Sequence Changes in a Minibinder Against Ribonuclease VapC

The target is the bacterial protein Ribonuclease VapC, and the binder is a minibinder of 72 residues.

Target sequence: MAGKLEVTGYVLDTSVIIKWFSAHGEDDLDSALLLRDGLVSGNCTATVPDLILYELANALRHNPNFTSDDVKDAVAAVDDMGFAVRCADAAVMARAVETAFAYNVTVYDAYFLALAESEGTAFVTADYRFFERVKKAGNIVRLDRLYR

Starting binder sequence: MESKKEQIKNIIEEVAKKKGFTAELLKEKGNKYVKYKVVDPDGSKSYHIFIYIKAFPDDLLEIIEEVLEKIL

This is the structural model for those sequences.
């Protein structure tokens, strides 16, 4: 460890990733751009569950400014970012279920946190209502606090 | 009349210049995105500014300037 560059890994959710593709009504765009810089420059890495593409496509599907071609282009751009994509894993899901019951959140949301725990990384989110519900579990960071 | 891509490029370059950074266009891909490297005068700070053009409708282009001024 001591002789290597320390590269921080994150798990990201759609609340963060969407900011790169639609600025309308979005806060914390400065933090989102700094995170994108870190990923492009190799100063950090990102891991996502394969659910991320479903969520992004669906969110943009309902954005009135996005055509079908625009949504397809955004999905392709996420592919180009070089995220580590994880298929659903039963052990990670079991942990997500424990978290969902303990904090009264959805399994979908809890899965991102469980994935971060399993990777030994932090879950970076811009869903601050979710953050407030689960922050005592640890392994979660607000996007707007990431570069303070 | 400038395209949105060219307007975004101008915003990035103008904010970088205002803050004393150099801005180098690294890549542009049609009307999808632009990618810049911006470096401060002493070389201690370096950023890759990656802007997806569709993310900023015409009425929101000024937000790019505001965000970059906070970063740089």
């Amino acid at each position: 460890m001591a002789g290597k560059l320390e590269v921080t890994g994150y798990v990201l959710d759609t609340s963060v990733i969407i900011k790169w593709f639609s600025a309308h009504g979005e806060d914390d765009l400065d933090s989102a751009l700094l995170l994108r810089d870190g990923l492009v420059s190799g100063n950090c890495t990102a891991t996502v569950p394969d659910l991320i593409l479903y969520e992004l496509a669906n969110a943009l599907r309902h954005n009135p400014n996005f055509t079908s071609d625009d949504v397809k282009d955004a999905v392709a751009a996420v592919d180009d970012m070089g995220f580590a994509v994880r298929c659903a894993d039963a052990a990670v899901m079991a942990r997500a279920v424990e978290t969902a019951f303990a904090y009264n959140v959805t399994v979908y949301d809890a899965y991102f946190l469980a994935l971060a725990e399993s990777e030994g990384t932090a879950f970076v989110t811009a869903d601050y209502r979710f953050f407030e519900r689960v922050k005592k579990a640890g392994n979660i960071v607000r996007l707007d606090r990431l570069y303070r | 009349m400038e395209s949105k891509k060219e307007q975004i490029k101008n915003i990035i370059e103008e904010v970088a210049k205002k803050k004393g950074f150099t801005a180098e266009l690294l890549k542009e891909k049609g009307n999808k995105y632009v990618k810049y490297k911006v470096v401060d005068p002493d070389g201690s700070k370096s950023y890759h500014i990656f802007i997806y053009i569709k993310a900023f409708p015409d009425d929101l282009l000024e937000i790019i300037e505001e965000v970059l001024e906070k970063i740089l």

Both the structures and the effect of each sequence change were computed with a structure prediction model; none of them was measured.

The first mutant carried two replacements in strand 3 of the binder, His48→Arg and Ile51→Arg. Binding with this pair was predicted to worsen greatly, so the starting design remained the running best. His48 had made a backbone hydrogen bond to target Asp37 and packed on Val40 and Ser41, while Ile51 packed on target Leu33. In the mutant, Arg48 kept Val40 but moved its backbone hydrogen bond to Ser41, and Arg51 added a salt bridge with Asp37. The whole pose shifted, however, and binder residue Ala55 lost its backbone pairing with target Ala23. Placing a charged arginine against nonpolar Leu33 may have cost more than the new salt bridge returned, though the two replacements cannot be separated.

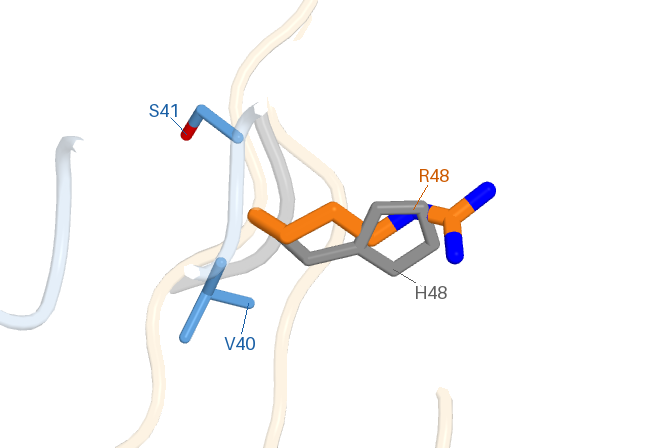
His48→Arg near target Val40 and Ser41, with the old side chain in gray, the new one in orange, the target's residues in blue, and the old binder laid onto the new pose. Each close-up shows one of several predicted models, with close polar atoms joined by dashes; the description keeps to bonds found in a majority of the models.

The next mutant combined Leu60→Asp, in a loop, with Ile63→Leu, in helix 2. It seems that this pair, when placed in the running best, is favorable to predicted binding, and both replacements were carried forward. Leu60 had packed on target His24, whereas Asp60 made no steady contact; binder residue Pro57 packed on His24 instead. Ile63 had only grazed target Leu29, but Leu63 packed on both Ala23 and Leu29. The added nonpolar contact at position 63 is a plausible source of the gain, but the replacements were tested only together.

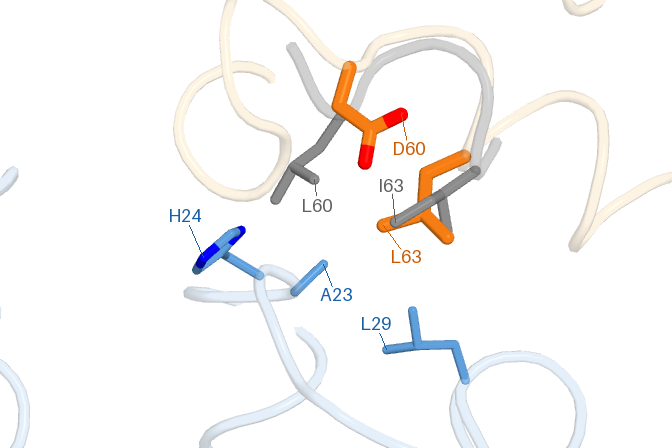
Ile63→Leu and Leu60→Asp, with target residues Ala23, His24 and Leu29.

Two strand 3 tyrosines were then altered, Tyr47→Lys and Tyr52→Phe. Relative to the running best, this pair seems to disfavor predicted complex formation with the target, and it was not kept. Lys47 still packed on target Leu34 and Asp37, as Tyr47 had. Tyr52 had packed on target Phe21 and Ala77; Phe52 kept Phe21 and leaned on Phe66, Asp73 and Ala74 instead of Ala77. Binder residue Ile51 lost its contact with Leu33. Lysine may cover Leu34 less well than an aromatic ring does, but the contacts alone do not settle which replacement did the harm.

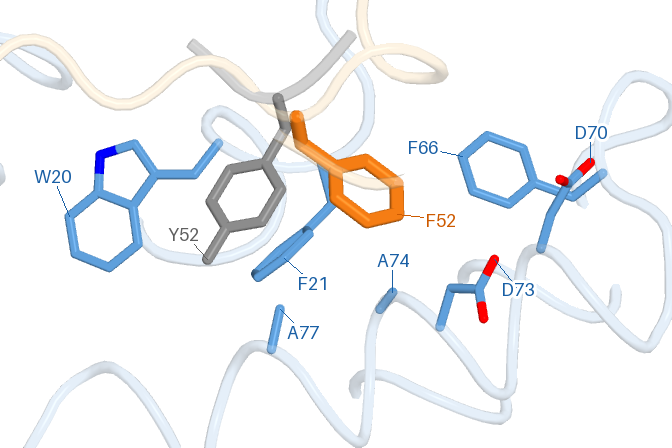
Tyr52→Phe among target residues Trp20, Phe21, Phe66, Asp70, Asp73, Ala74 and Ala77.

The following mutant paired Lys29→Phe, in strand 1, with Ala55→Val, in a loop. Binding with these replacements was predicted to worsen greatly, and the running best stood. Lys29 had come only marginally near target Asp80. Ala55 was more engaged, packing on target Phe21 and sharing a backbone hydrogen bond with Ala23. The model gave no trustworthy placement for the mutant, so its new contacts cannot be read. Valine is bulkier than alanine and may have crowded this close approach, but Lys29→Phe could also be responsible.

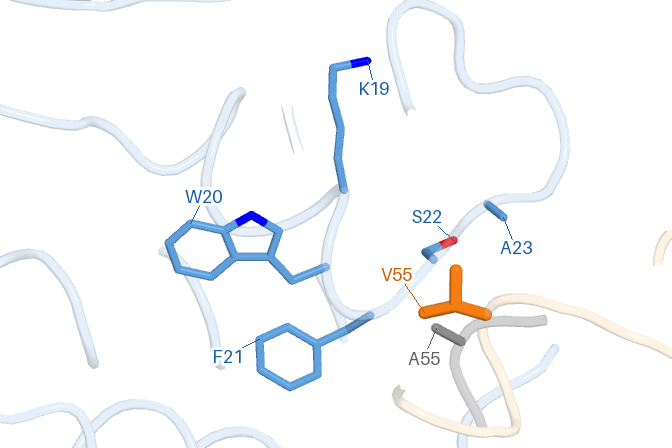
Ala55→Val, with target residues Lys19, Trp20, Phe21, Ser22 and Ala23.

Next came Tyr47→Asn, in strand 3, together with Phe56→Leu, in a loop. It seems that this pair, when placed in the running best, is strongly unfavorable to predicted binding, and neither was retained. Tyr47 had packed on target Leu34 and Asp37, and Phe56 on target Ala23. Again the mutant had no dependable pose from which to read contacts. Both replacements remove an aromatic ring from the interface, which may be the shared weakness.

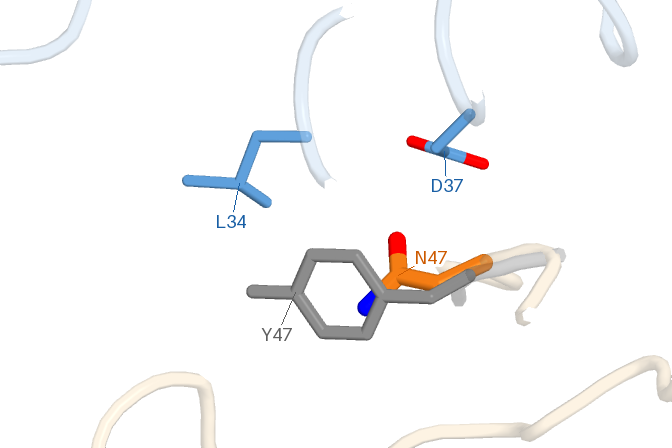
Tyr47→Asn near target Leu34 and Asp37, with the mutant laid onto the earlier design's pose.

His48→Arg was tried again, this time with Val67→Trp in helix 2. Relative to the running best, the pair seems to disfavor predicted complex formation by a wide margin, and the design was left as it was. His48 still supplied its backbone hydrogen bond to target Asp37 and packed on Val40 and Ser41, while Val67 sat against target Leu29, Asp30 and Leu33. No reliable pose emerged for the mutant. Tryptophan is far larger than valine and may not fit where Val67 was already packed, though Arg48 may have contributed.

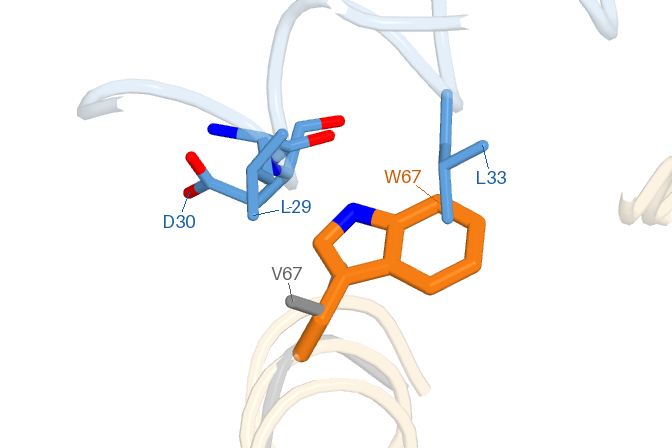
Val67→Trp near target Leu29, Asp30 and Leu33, with the mutant laid onto the earlier design's pose.

A single replacement followed, Ser46→Glu, in strand 3. Binding with Glu46 was predicted to worsen, and Ser46 was kept. Serine had made only marginal contact with target Asp37, and glutamate did no more. The contacts therefore hardly changed, but a negative charge had been brought near another negative charge, and repulsion between them is a likely reason for the loss.

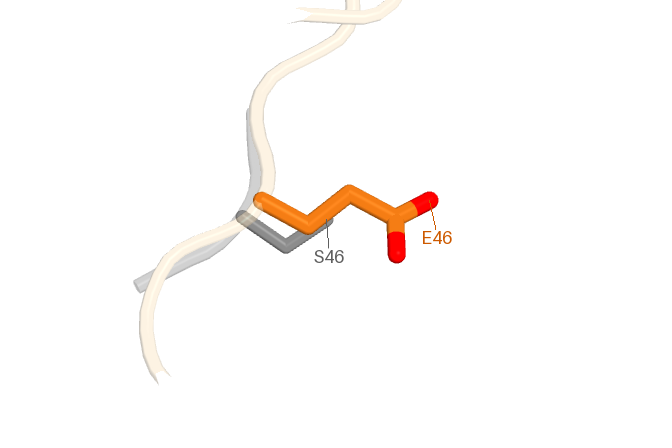
Ser46→Glu, with no target residue close enough to be drawn.

Two loop positions changed in the next mutant, Lys54→Tyr and Phe56→Tyr. It seems that this pair, when placed in the running best, is favorable to predicted binding, and both tyrosines were carried forward. The side chain of Lys54 had formed a hydrogen bond to the backbone of target Asn65 and a salt bridge with Asp70, while also packing on Phe66 and Asp70. Tyr54 gave up the salt bridge but packed on target Phe21, Phe66, Asp70 and Asp73, with a hydrogen bond to Asp73. Tyr56 packed on Ala23, as Phe56 had. Tyrosine may suit position 54 because its ring can cover phenylalanines while its hydroxyl meets a polar neighbor, although Tyr56 was never tested apart from it.

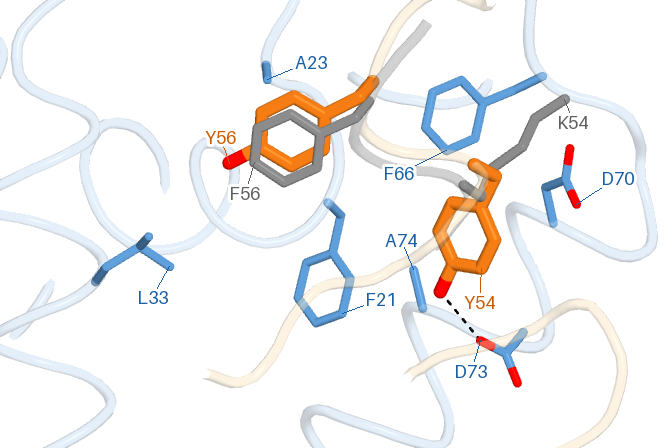
Lys54→Tyr and Phe56→Tyr, with target residues Phe21, Ala23, Leu33, Phe66, Asp70, Asp73 and Ala74.

The next mutant joined Lys32→Val, in strand 2, to Pro57→Thr, in a loop. Relative to the running best, these replacements seem to disfavor predicted complex formation strongly, so they were set aside. Lys32 had packed on target Asp73 and formed a salt bridge with it; Val32 kept only the packing. Thr57 made slight contact with target His24, where Pro57 had packed. Elsewhere, the binder's Tyr52 lost a hydrogen bond to target Arg36, and Tyr54 lost the one to Asp73. Valine cannot offer Asp73 a positive charge, which probably accounts for part of the loss.

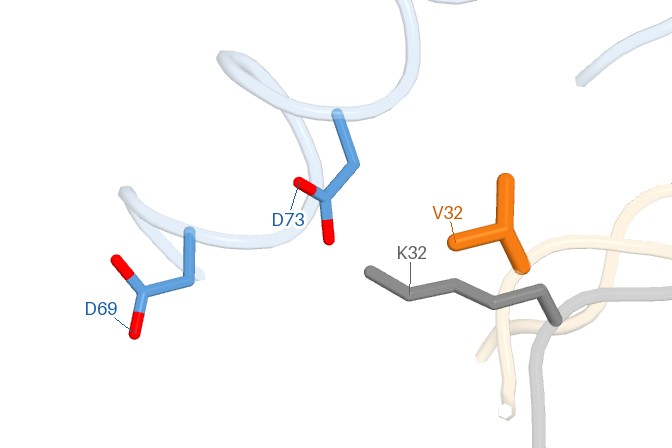
Lys32→Val beside target Asp69 and Asp73.

Tyr54→Gly, in the loop, was then combined with Ile71→Tyr, in helix 2. Binding with this pair was predicted to worsen greatly, and the running best was unchanged. Tyr54 had covered target Phe21, Phe66, Asp70 and Asp73, and Ile71 had packed on target Asp30, Leu33 and Leu34. The mutant's pose was too uncertain to show what replaced those contacts. Glycine has no side chain with which to make up for the lost ring, but the larger residue at position 71 may also have done harm.

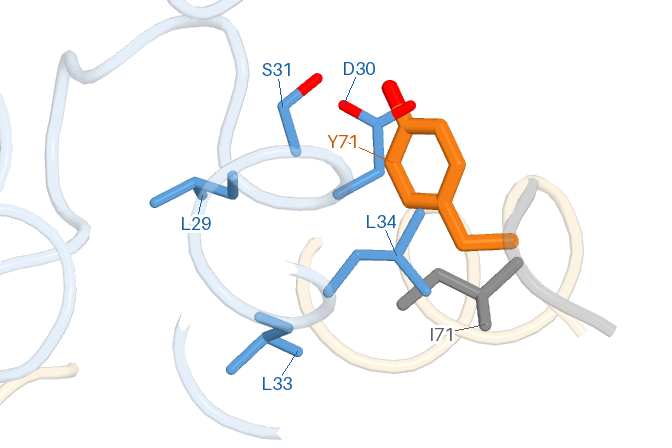
Ile71→Tyr near target Leu29, Asp30, Ser31, Leu33 and Leu34, with the mutant laid onto the earlier design's pose.

Position 47 in strand 3 was revisited with one replacement, Tyr47→Trp. It seems that Trp47, when placed in the running best, is unfavorable to predicted binding, and Tyr47 stayed. Both side chains packed on target Leu34 and Asp37, so the contacts do not explain the loss. Tryptophan's greater bulk may simply be harder to accommodate here.

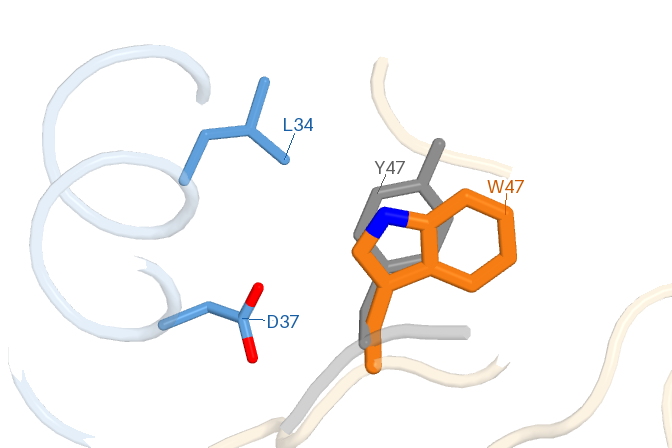
Tyr47→Trp against target Leu34 and Asp37.

Another single replacement, Lys35→Trp, was made in strand 2. Relative to the running best, Trp35 seems to favor predicted complex formation with the target, and it was carried forward. Lys35 had scarcely met target Val40, whereas Trp35 packed on it. Binder residue Leu63 also gained contact with target Gly25, while Pro57 lost its packing on His24. A large nonpolar ring is a better match than a charged lysine for nonpolar Val40, which probably explains the gain.

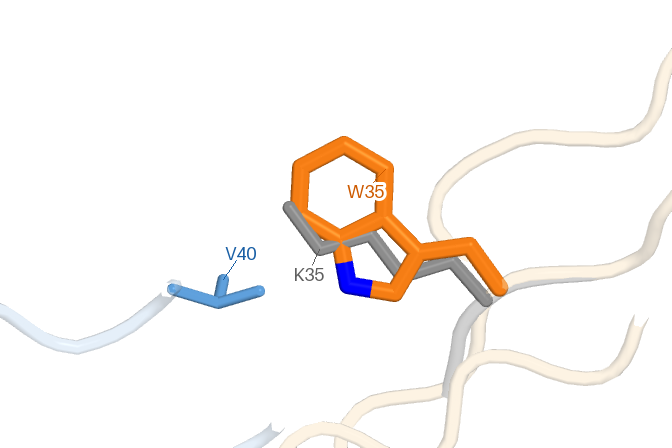
Lys35→Trp beside target Val40.

The next mutant carried Tyr52→Val, in strand 3, and Tyr56→Lys, in the loop. Binding with these replacements was predicted to worsen greatly, and both tyrosines were retained. Tyr52 had packed on target Phe21 and Ala77 and made a hydrogen bond to Arg36; Tyr56 had packed on target Ala23. The mutant's contacts could not be read from its uncertain pose. Valine is smaller than tyrosine and has no hydroxyl, so it could not replace all that Tyr52 did, but the effect of Lys56 remains mixed in.

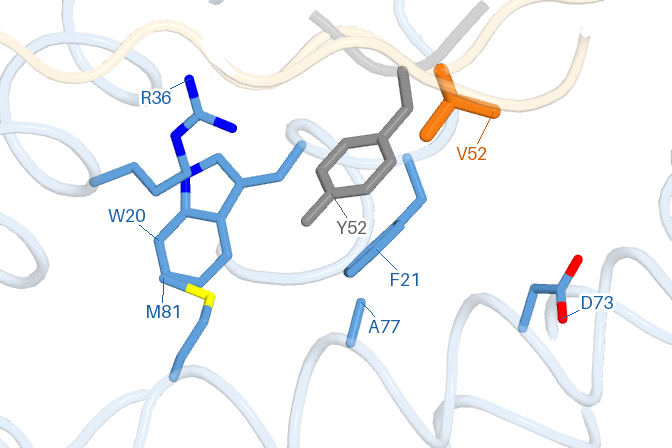
Tyr52→Val among target residues Trp20, Phe21, Arg36, Asp73, Ala77 and Met81.

Tyr54→Arg, in the loop, was next paired with Leu63→Ala, in helix 2. It seems that this pair, when placed in the running best, is unfavorable to predicted binding, and neither was adopted. Arg54 formed a salt bridge with target Asp70 and a side-chain hydrogen bond to the backbone of Asn65, but lost Tyr54's contacts with Phe21, Phe66 and Asp73. Leu63 had packed on target Ala23, His24, Gly25 and Leu29; Ala63 held none of them steadily. Less nonpolar coverage at both positions may explain the result, without showing which mattered more.

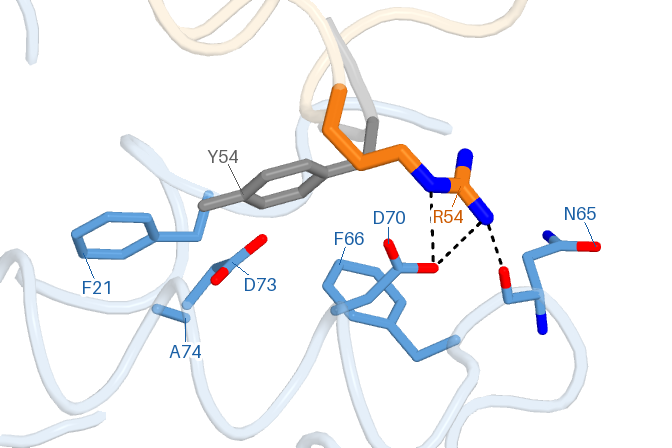
Tyr54→Arg, with target residues Phe21, Asn65, Phe66, Asp70, Asp73 and Ala74.

Asp40→Gly was tested alone in a binder loop. Relative to the running best, Gly40 seems to leave predicted complex formation with the target about unaffected, and it was not carried forward. Neither residue made steady contact with the target, which fits the small effect. Only minor changes appeared elsewhere, such as Pro57 regaining target His24 and Leu63 losing Gly25.

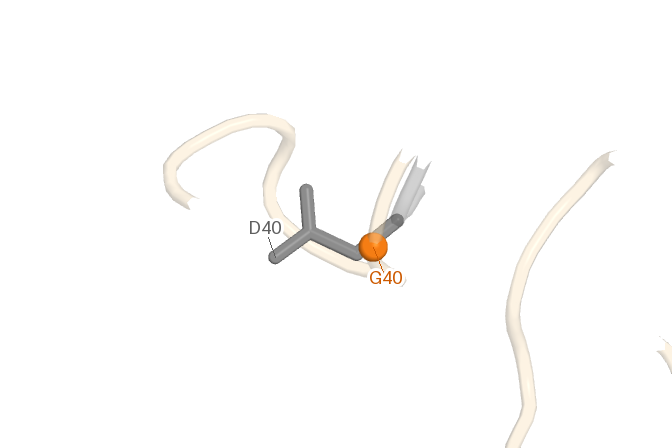
Asp40→Gly, with no target residue close enough to be drawn.

Tyr47→Asn then returned, accompanied by Pro57→Asn in the loop. Binding with this pair was predicted to worsen greatly, and the running best held its place. Asn47 made a hydrogen bond to target Asp37 but lost the packing on Leu34 and Asp37. Position 57 made only marginal contacts before and after. The binder's Tyr54 also lost its contacts with Asp73. Small, polar asparagine probably cannot cover Leu34 as tyrosine does, though Asn57 may have added to the loss.

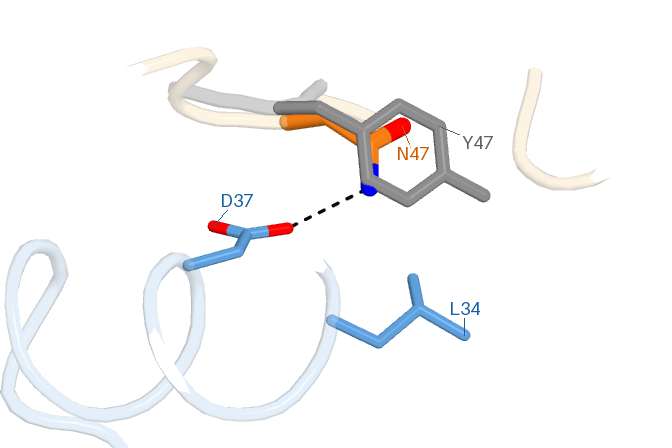
Tyr47→Asn beside target Leu34 and Asp37.

The next mutant had one replacement, Lys70→His, in helix 2. It seems that His70, when placed in the running best, is strongly unfavorable to predicted binding, and Lys70 was kept. Lysine had packed on target Asp30, despite lying close to the like charge of target Arg148. Histidine made no steady contact, and the pose shifted: Tyr52 lost target Arg36 and Ala77, and Tyr54 lost Phe21. Histidine is shorter and usually carries less positive charge, so it is probably a weaker partner for Asp30.

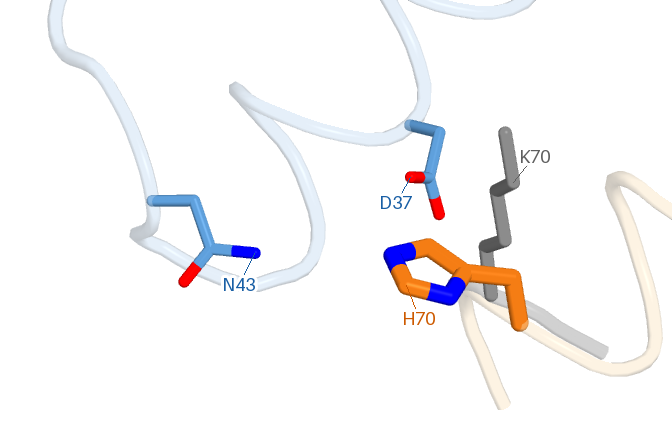
Lys70→His, with target residues Asp37 and Asn43 and the old binder laid onto the new pose.

The overall best was therefore the design completed by Lys35→Trp, which also carries Lys54→Tyr, Phe56→Tyr, Leu60→Asp and Ile63→Leu. It was predicted to bind far better than the starting design.

Final binder sequence: MESKKEQIKNIIEEVAKKKGFTAELLKEKGNKYVWYKVVDPDGSKSYHIFIYIYAYPDDDLELIEEVLEKIL

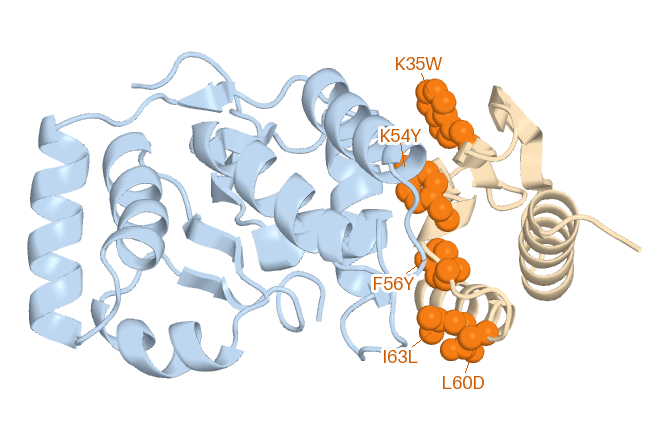
The whole final complex, with the target in pale blue, the binder in pale orange, and the side chains that differ from the start as orange spheres.

The predictions favor a binder that covers this target's nonpolar patches with well-sized side chains and places positive charge beside its acids. The clearest lessons come from single replacements. Position 35 favors tryptophan against target Val40, position 47 favors tyrosine over tryptophan, and position 70 favors lysine over histidine near Asp30. Position 46 should not carry a glutamate near Asp37, while position 40, away from the interface, tolerates glycine.

Other lessons are less certain because replacements came together. Tyrosine appears to suit position 54, among Phe21, Phe66 and Asp73, and position 52, where it can both pack and reach Arg36. An aromatic residue seems preferable at position 56, and leucine at position 63. Lysine at position 32 is worth keeping for its salt bridge with Asp73. It also seems prudent to keep His48, Ile51, Ala55, Val67 and Ile71, since every mutant that altered one of them was predicted to be far worse. What to avoid, on these predictions, is bulk where packing is already close, arginine facing Leu33, and the loss of aromatic rings that cover the target's nonpolar surface.